# Side-chain swaps in a minibinder against tRNA-specific adenosine deaminase

The target was bacterial tRNA-specific adenosine deaminase.

Target sequence: MNRHEYYMNIAMAVRKKANCLGRKVGGVMVKDNRIISTGYNGTPEGITNCTDGGCVRCRDRAAYKASVGYDVCICVHAEQNAIISAARFGNPVEGSVVYSTLRPCFDCTKAMLQAKVQAIYYLHDWKHPIGELQEQYEVLQAQFPEGVHQVVMEDPEADWANGVTS

Starting binder sequence: RDPDEMTKEEAIRATESFVLAEYGDDPEGRAIFEAFRAAVLADTAPEFDPEKFNRPFLKLITALMLRKSR

This is the structural model for those sequences.
Amino acid sequence: MNRHEYYMNIAMAVRKKANCLGRKVGGVMVKDNRIISTGYNGTPEGITNCTDGGCVRCRDRAAYKASVGYDVCICVHAEQNAIISAARFGNPVEGSVVYSTLRPCFDCTKAMLQAKVQAIYYLHDWKHPIGELQEQYEVLQAQFPEGVHQVVMEDPEADWANGVTS
Amino acid sequence: RDPDEMTKEEAIRATESFVLAEYGDDPEGRAIFEAFRAAVLADTAPEFDPEKFNRPFLKLITALMLRKSR
Repeated sequence: MNRHEYYMNIAMAVRKKANCLGRKVGGVMVKDNRIISTGYNGTPEGITNCTDGGCVRCRDRAAYKASVGYDVCICVHAEQNAIISAARFGNPVEGSVVYSTLRPCFDCTKAMLQAKVQAIYYLHDWKHPIGELQEQYEVLQAQFPEGVHQVVMEDPEADWANGVTS
Repeated sequence: RDPDEMTKEEAIRATESFVLAEYGDDPEGRAIFEAFRAAVLADTAPEFDPEKFNRPFLKLITALMLRKSR
């Protein structure tokens, strides 16, 4: 087990706290061989967990098409939570690398580029469902100075994490 | 030496930082970290073995994480 597998195992442990009914994601931010922040997807603090009906979009997923309702979903992504937590606790994120159990989405990619994250390590791949936006997403991910890399390892909870319909 | 291989010192440092990020000075989190550190330092092998040490640590810390997330 190498260092990337080490950090990804921690990200999978953090993922167990995810309270979203969709995909469950965990992430860690690493700088100078230290974990400076962690995050998992879920509703904002003080709002009913998604698993308890706190998000309209997640509660009534059948009423929303795949590309509809993103702007009404109140769950915060694991990567966003990790960056925000670092900001709340005074940990500078510039120069860090991110390990995420799911390849960061379009919006999280933009946020991490602005935060000067140097590399992304992901467990499960993600692609934008719209072809032109997928091309743009690839251009954005090419901007990470140390690249975007898949960590190939077993995930015993992959079906749970991927929302049952893997 | 393989640049992706973790030393014992690197593993202890990274694991301590994770416990601090999640629990600060919580005595249960600290106890789990100290058990991990003691086991790694007692091992006579020069390299860190993640399978031997990381798996027991994650089992304990995950149970703590789920209890405290309520």

Every structure and outcome here reflects a computed prediction of the interface, and none was measured in a lab.

## Candidate 1: M6L and E22A

M6L and E22A in the binder were expected to lower affinity. In the binder's N-terminal loop, Leu6 lay against target Arg3 and Tyr6 much as methionine had. On helix 1, however, Ala22 gave up the glutamate's salt bridge to target Lys17 and hydrogen bond to Thr38. That looked the likelier cost, though the swaps were not separated.

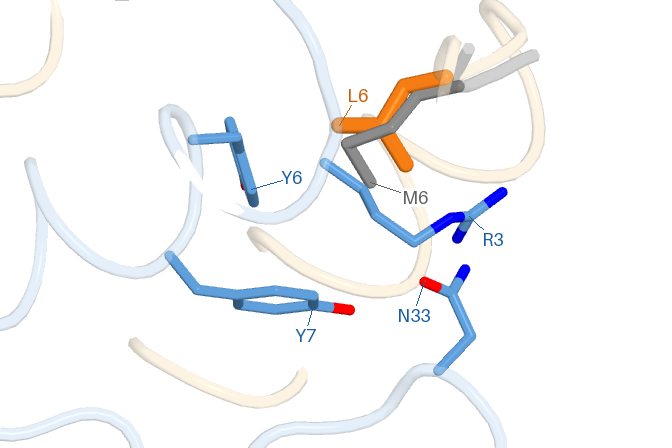
M6L beside target Arg3, Tyr6 and Tyr7, with the old side chain gray, the new one orange and target residues blue. Each close-up shows one of several predicted models, with close polar atoms joined by dashes; the discussion ignores those that don't recur across predictions.

## Candidate 2: M6L and R13A

Swapping in M6L and R13A left a far weaker predicted binder. Met6 had rested on target Arg3 and Tyr6, and Arg13 of helix 1 on target Arg34, despite their shared charge. The candidate could not be placed reliably, so no new contacts explained the drop.

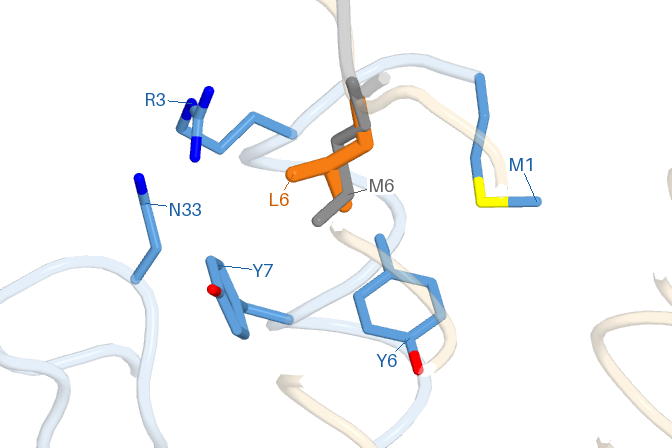
M6L near target Met1, Arg3, Tyr6 and Tyr7.

## Candidate 3: A11K

Given A11K, binding was expected to diminish. Ala11 on helix 1 had only grazed target Tyr6, whereas lysine lay against it and made a backbone hydrogen bond. Elsewhere, binder Phe53, Phe57 and Ile61 gained contacts, while Glu10 and Glu22 lost packing against target Asn33 and Thr38. This mixed exchange offered no clear explanation.

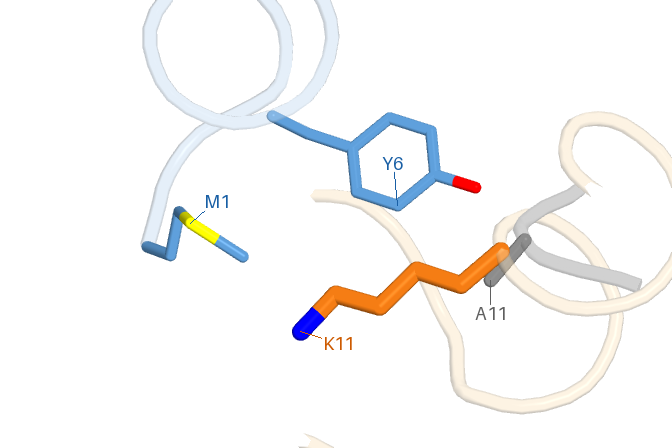
A11K with target Met1 and Tyr6.

## Candidate 4: S17E and M65G

With S17E and M65G, modelled engagement with the target faded. Ser17 on helix 1 had nestled against target Arg34 and Ile35, hydrogen bonding to the Ile35 backbone, and glutamate traded that fit for a salt bridge to Arg34. On helix 3, Gly65 lost the methionine's contact with target Val14 and Lys17. Either loss could have mattered.

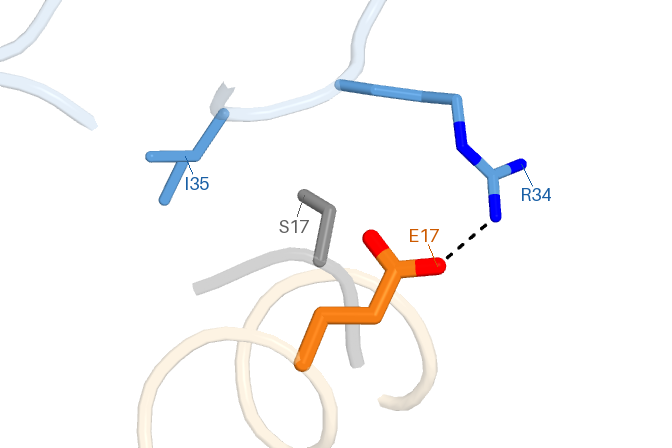
S17E next to target Arg34 and Ile35.

## Candidate 5: A35S and R37K

Carrying A35S and R37K, the binder was predicted to attach about as firmly as before. Both positions lay on helix 2 and had no lasting contact with the target before or after, which probably explained the tolerance. The swaps were not kept.

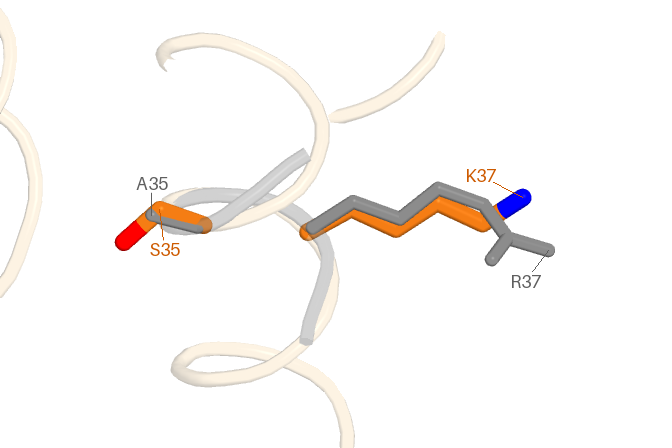
A35S and R37K, with no target residue near enough to draw.

## Candidate 6: L58F

L58F yielded a looser predicted binder. Leu58 on helix 3 had sat against target Asn9 and Ile10, and phenylalanine kept both while also reaching Ala13. The contacts did not account for the decline, although a rigid ring may have suited this helical surface less well than leucine.

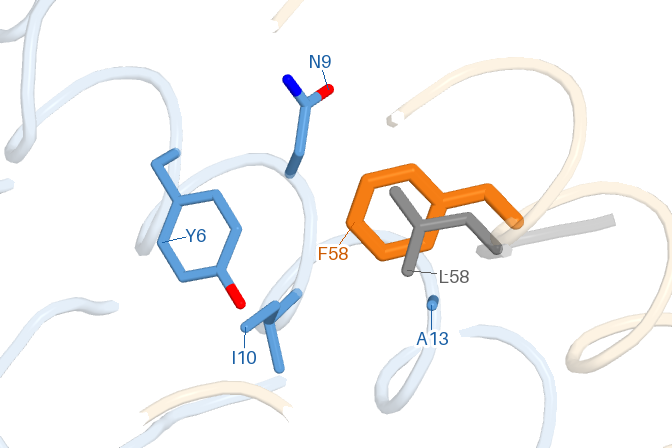
L58F against target Asn9, Ile10 and Ala13.

## Candidate 7: R1K and F48V

R1K and F48V, both in binder loops, were expected to lower affinity sharply. Arg1 had been near target Arg3, and lysine preserved that like charge; Phe48 had just brushed target Tyr6. No dependable binding arrangement emerged, so the cause remained open.

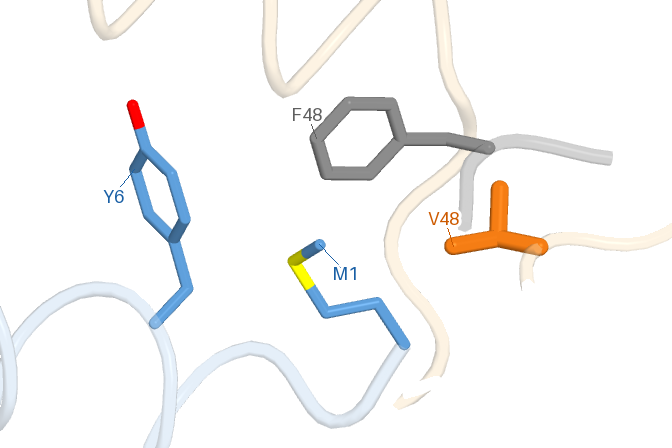
F48V near target Met1 and Tyr6.

## Candidate 8: P3I

Swapping in P3I left a much weaker binder in the prediction. Pro3 had made a backbone hydrogen bond to target Arg3, and with isoleucine the binder's placement became uncertain. Proline restricts the backbone, so it may have held the N-terminal loop in a shape suited to the target.

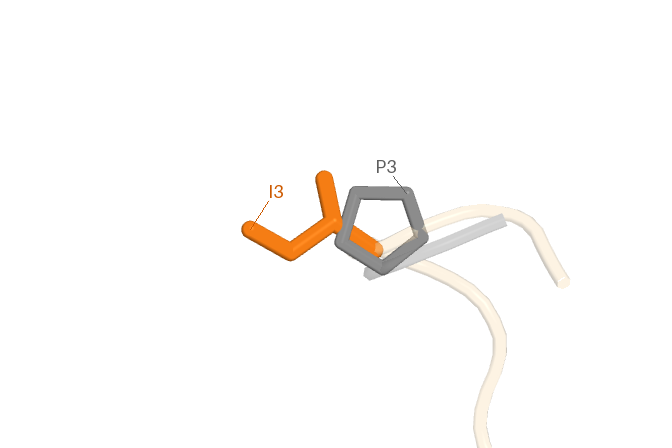
P3I, with no target residue within drawing distance.

## Candidate 9: N54Y and L66D

Given N54Y and L66D on helix 3, predicted binding was diminished. Tyr54 still met target Tyr6, as asparagine had, but Asp66 lost the leucine's contact with target Lys16. The opposite charges formed no steady pair, suggesting that the lysine's hydrocarbon stem was the useful surface. Binder Glu5 also lost its backbone hydrogen bond to target Arg3, and neither swap could be blamed alone. The starting sequence remained the best design so far.

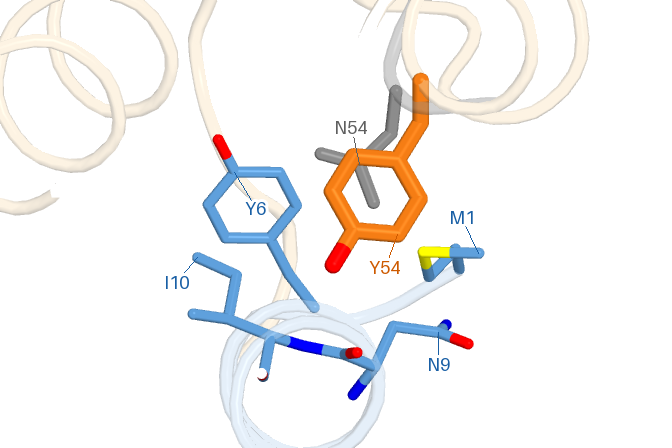
N54Y among target Tyr6, Asn9 and Ile10.

## Candidate 10: R13E and A21V

With R13E and A21V on helix 1, modelled engagement strengthened, and this became the best design so far. Glu13 replaced a like-charge encounter with target Arg34 by a salt bridge and added a hydrogen bond to Asn33. Ala21 had scarcely reached target Ile35, whereas the larger valine settled against Ile36. Charge pairing and hydrophobic contact were both plausible contributors, and both swaps were carried forward.

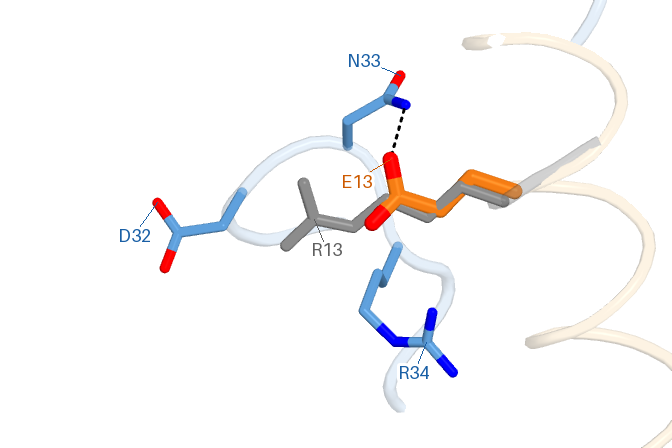
R13E facing target Asp32, Asn33 and Arg34.

## Candidate 11: E22Y and N54S

Carrying E22Y and N54S, the binder was predicted to attach less firmly than the best design so far. Tyr22 only skimmed target Lys17, Thr38 and Tyr40, forfeiting the glutamate's salt bridge and hydrogen bond, while Ser54 stayed against target Tyr6. Together with E22A, this pointed to a need for the carboxylate, though each swap had a companion.

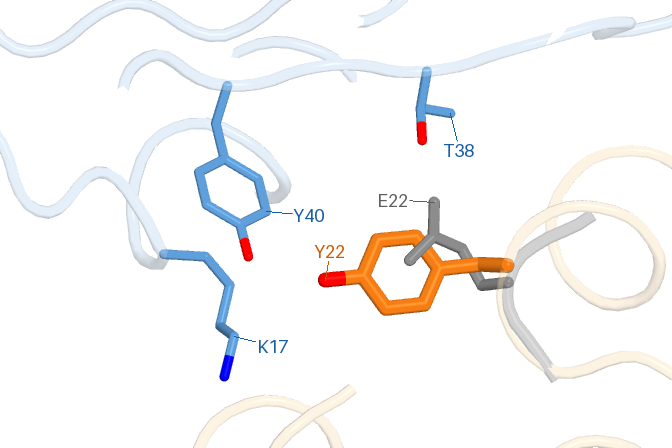
E22Y with target Lys17, Thr38 and Tyr40.

## Candidate 12: E13Y and A14W

E13Y and A14W yielded a far looser predicted binder. Tyr13 lay on target Asn33 and Arg34 without the glutamate's salt bridge or hydrogen bond. Its helix 1 neighbour Ala14 had fitted against target Tyr6 and Tyr7; tryptophan reached further, to Arg3 and Asn33, and added hydrogen bonds. Binder Asp4, Met6 and Glu10 lost contacts, however, so the large ring may have crowded its neighbours.

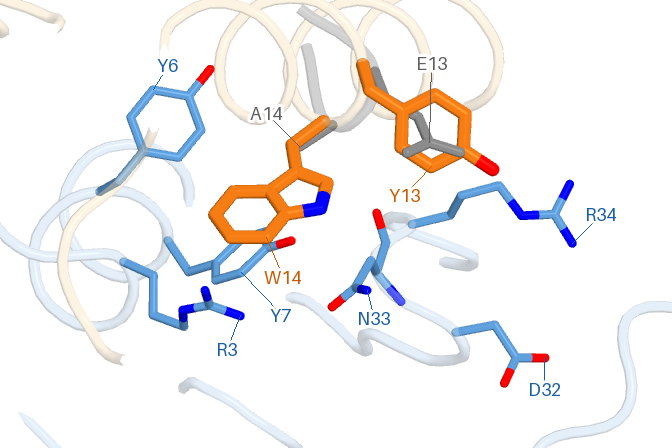
A14W and E13Y amid target Arg3, Tyr6, Tyr7, Asn33 and Arg34.

## Candidate 13: T15L and S17E

T15L and S17E on helix 1 were expected to lower affinity greatly. Leu15, lacking a hydroxyl, lost the threonine's hydrogen bonding to target Tyr6. Glu17 again exchanged the bond to the target's Ile35 backbone for a salt bridge with Arg34. The binder shifted, and its Glu10 and Glu13 lost their bonds to target Asn33, suggesting that one or both small hydroxyl residues had helped seat the helix.

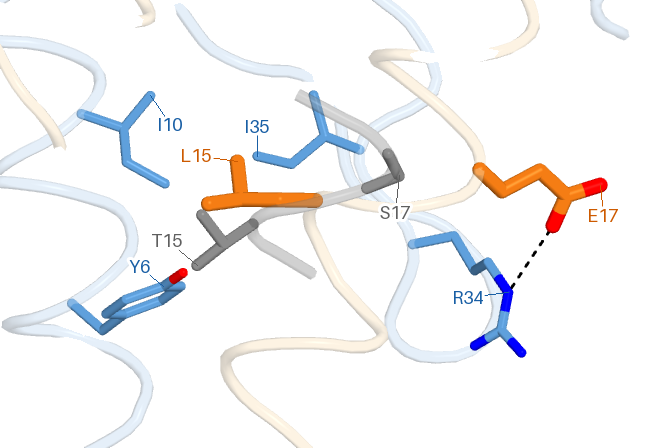
S17E and T15L with target Tyr6, Ile10, Arg34 and Ile35.

## Candidate 14: L58F and R70E

Swapping in L58F and R70E left a weaker predicted binder. Phe58 covered target Asn9 and Ile10 as leucine had, while terminal Glu70 lost the arginine's faint touch on target Asn49. Binder Asp4 also let go of target His4. Since L58F had already fared worse alone, it may have been enough here.

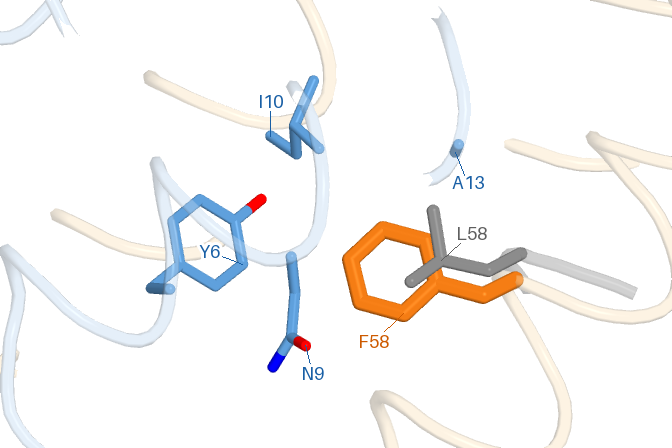
L58F beside target Tyr6, Asn9, Ile10 and Ala13.

## Candidate 15: E13N

Given E13N, binding was expected to be essentially unaltered, and Glu13 was retained. Asparagine lost the salt bridge but still lay against target Arg34, hydrogen bonding to it and to the Asn33 backbone. A neutral polar partner apparently served about as well as a negative charge.

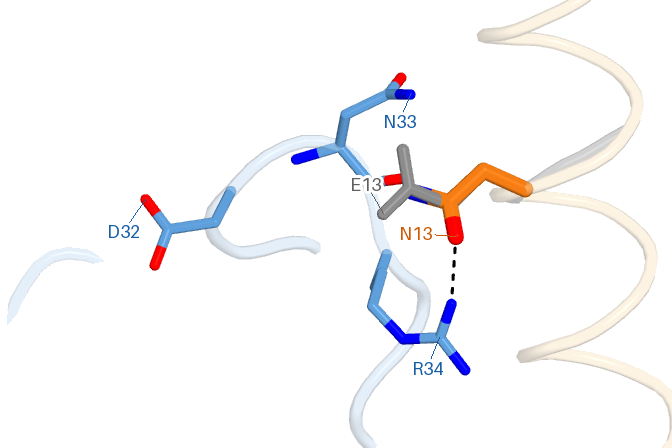
E13N near target Asp32, Asn33 and Arg34.

## Candidate 16: M6D and V21M

With M6D and V21M, modelled engagement fell steeply, and the binder had no trustworthy placement. Met6 had lain across target Arg3, Tyr6 and Tyr7, and Val21 against target Ile36. A charge beside those aromatic rings could have been costly, as could a longer side chain at position 21, but the two could not be distinguished.

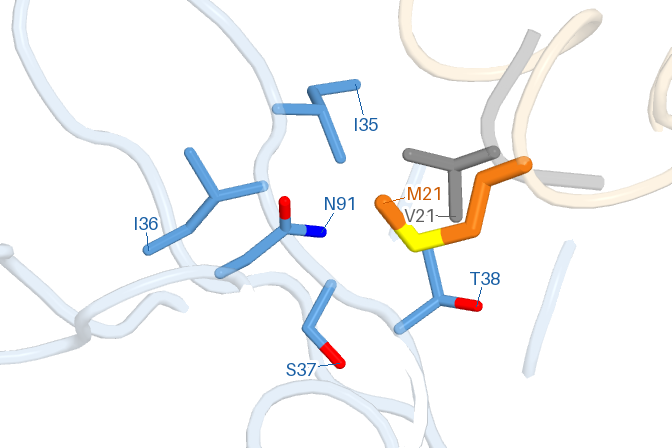
V21M alongside target Ile35, Ile36, Ser37 and Thr38.

## Candidate 17: F48W

Carrying F48W, the binder was predicted to attach far more firmly, making this the best design so far. Curiously, Phe48 had rested against target Tyr6, whereas tryptophan made no persistent target contact. Binder Ala11 now met Tyr6 in place of Ala14, and binder Asn54 reached target Met1 and hydrogen bonded to Asn9, while hydrogen bonds to target Asn33 were lost. The benefit seemed indirect, perhaps arising from how the larger ring settled the loop and nearby helices.

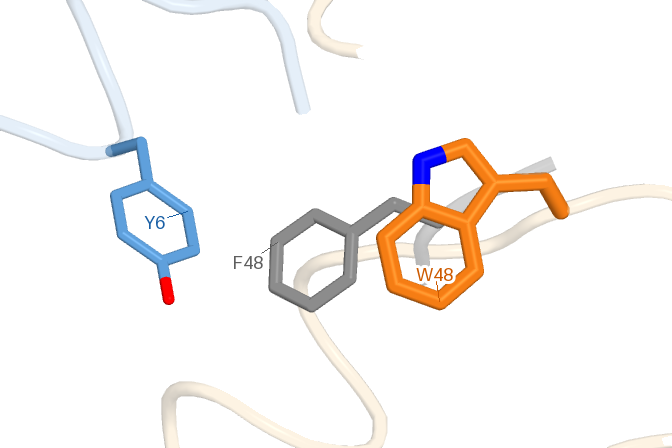
F48W with target Tyr6.

## Candidate 18: R1S and N54Q

R1S and N54Q, applied to the Trp48 design, yielded a tighter predicted binder, and both were kept. Neither Arg1 nor Ser1 held a steady contact here. Gln54 gave up target Met1 but kept the contact with Tyr6 and hydrogen bond to Asn9, adding packing against Asn9 and a bond to the Tyr6 backbone. The amide's longer reach was a plausible reason, though it was not tested alone.

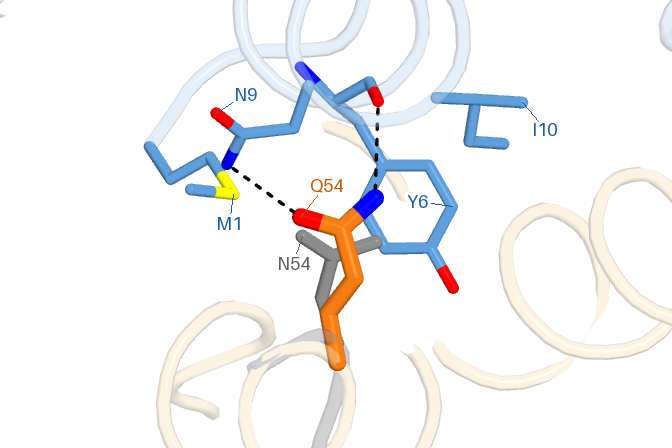
N54Q among target Met1, Tyr6, Asn9 and Ile10.

## The final design: R1S, R13E, A21V, F48W and N54Q

Candidate 18 was the best overall, with a confidently modelled interface and far better predicted binding than the start.

Final binder sequence: SDPDEMTKEEAIEATESFVLVEYGDDPEGRAIFEAFRAAVLADTAPEWDPEKFQRPFLKLITALMLRKSR

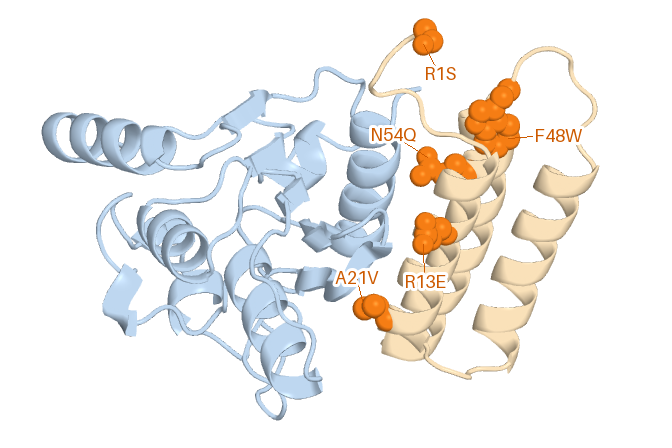
The final complex, with the target pale blue, the binder pale orange and side chains that differ from the start as orange spheres.

## What this target wants from a binder

The predictions favored an interface carried by the binder's N-terminal loop and helices 1 and 3. Its hydrophobic contacts placed Met6 on target Tyr6 and Tyr7, Val21 on target Ile36, and Leu58 on target Ile10. Binder Phe18, never varied, spanned target Ile10, Val14 and Ile35.

Around these, the predictions favored acidic or polar partners for the target's basic residues: binder Glu22 for Lys17, and glutamate or asparagine at position 13 for Arg34, while the untested Glu10 paired with Arg3. They also favored small side chains at binder Ala14, Thr15 and Ser17, and an amide at position 54, although that evidence came from paired swaps. Single swaps supported Pro3 and Trp48, probably for their influence on the binder's shape.

The changes to avoid, by these predictions, were lysine at binder position 11 and phenylalanine at 58 and, less certainly, bulk at 14, glutamate at 17, and loss of Glu22 or the nonpolar side chains at 6, 65 and 66. Extra contacts alone did not ensure better predicted binding, particularly when they displaced existing ones.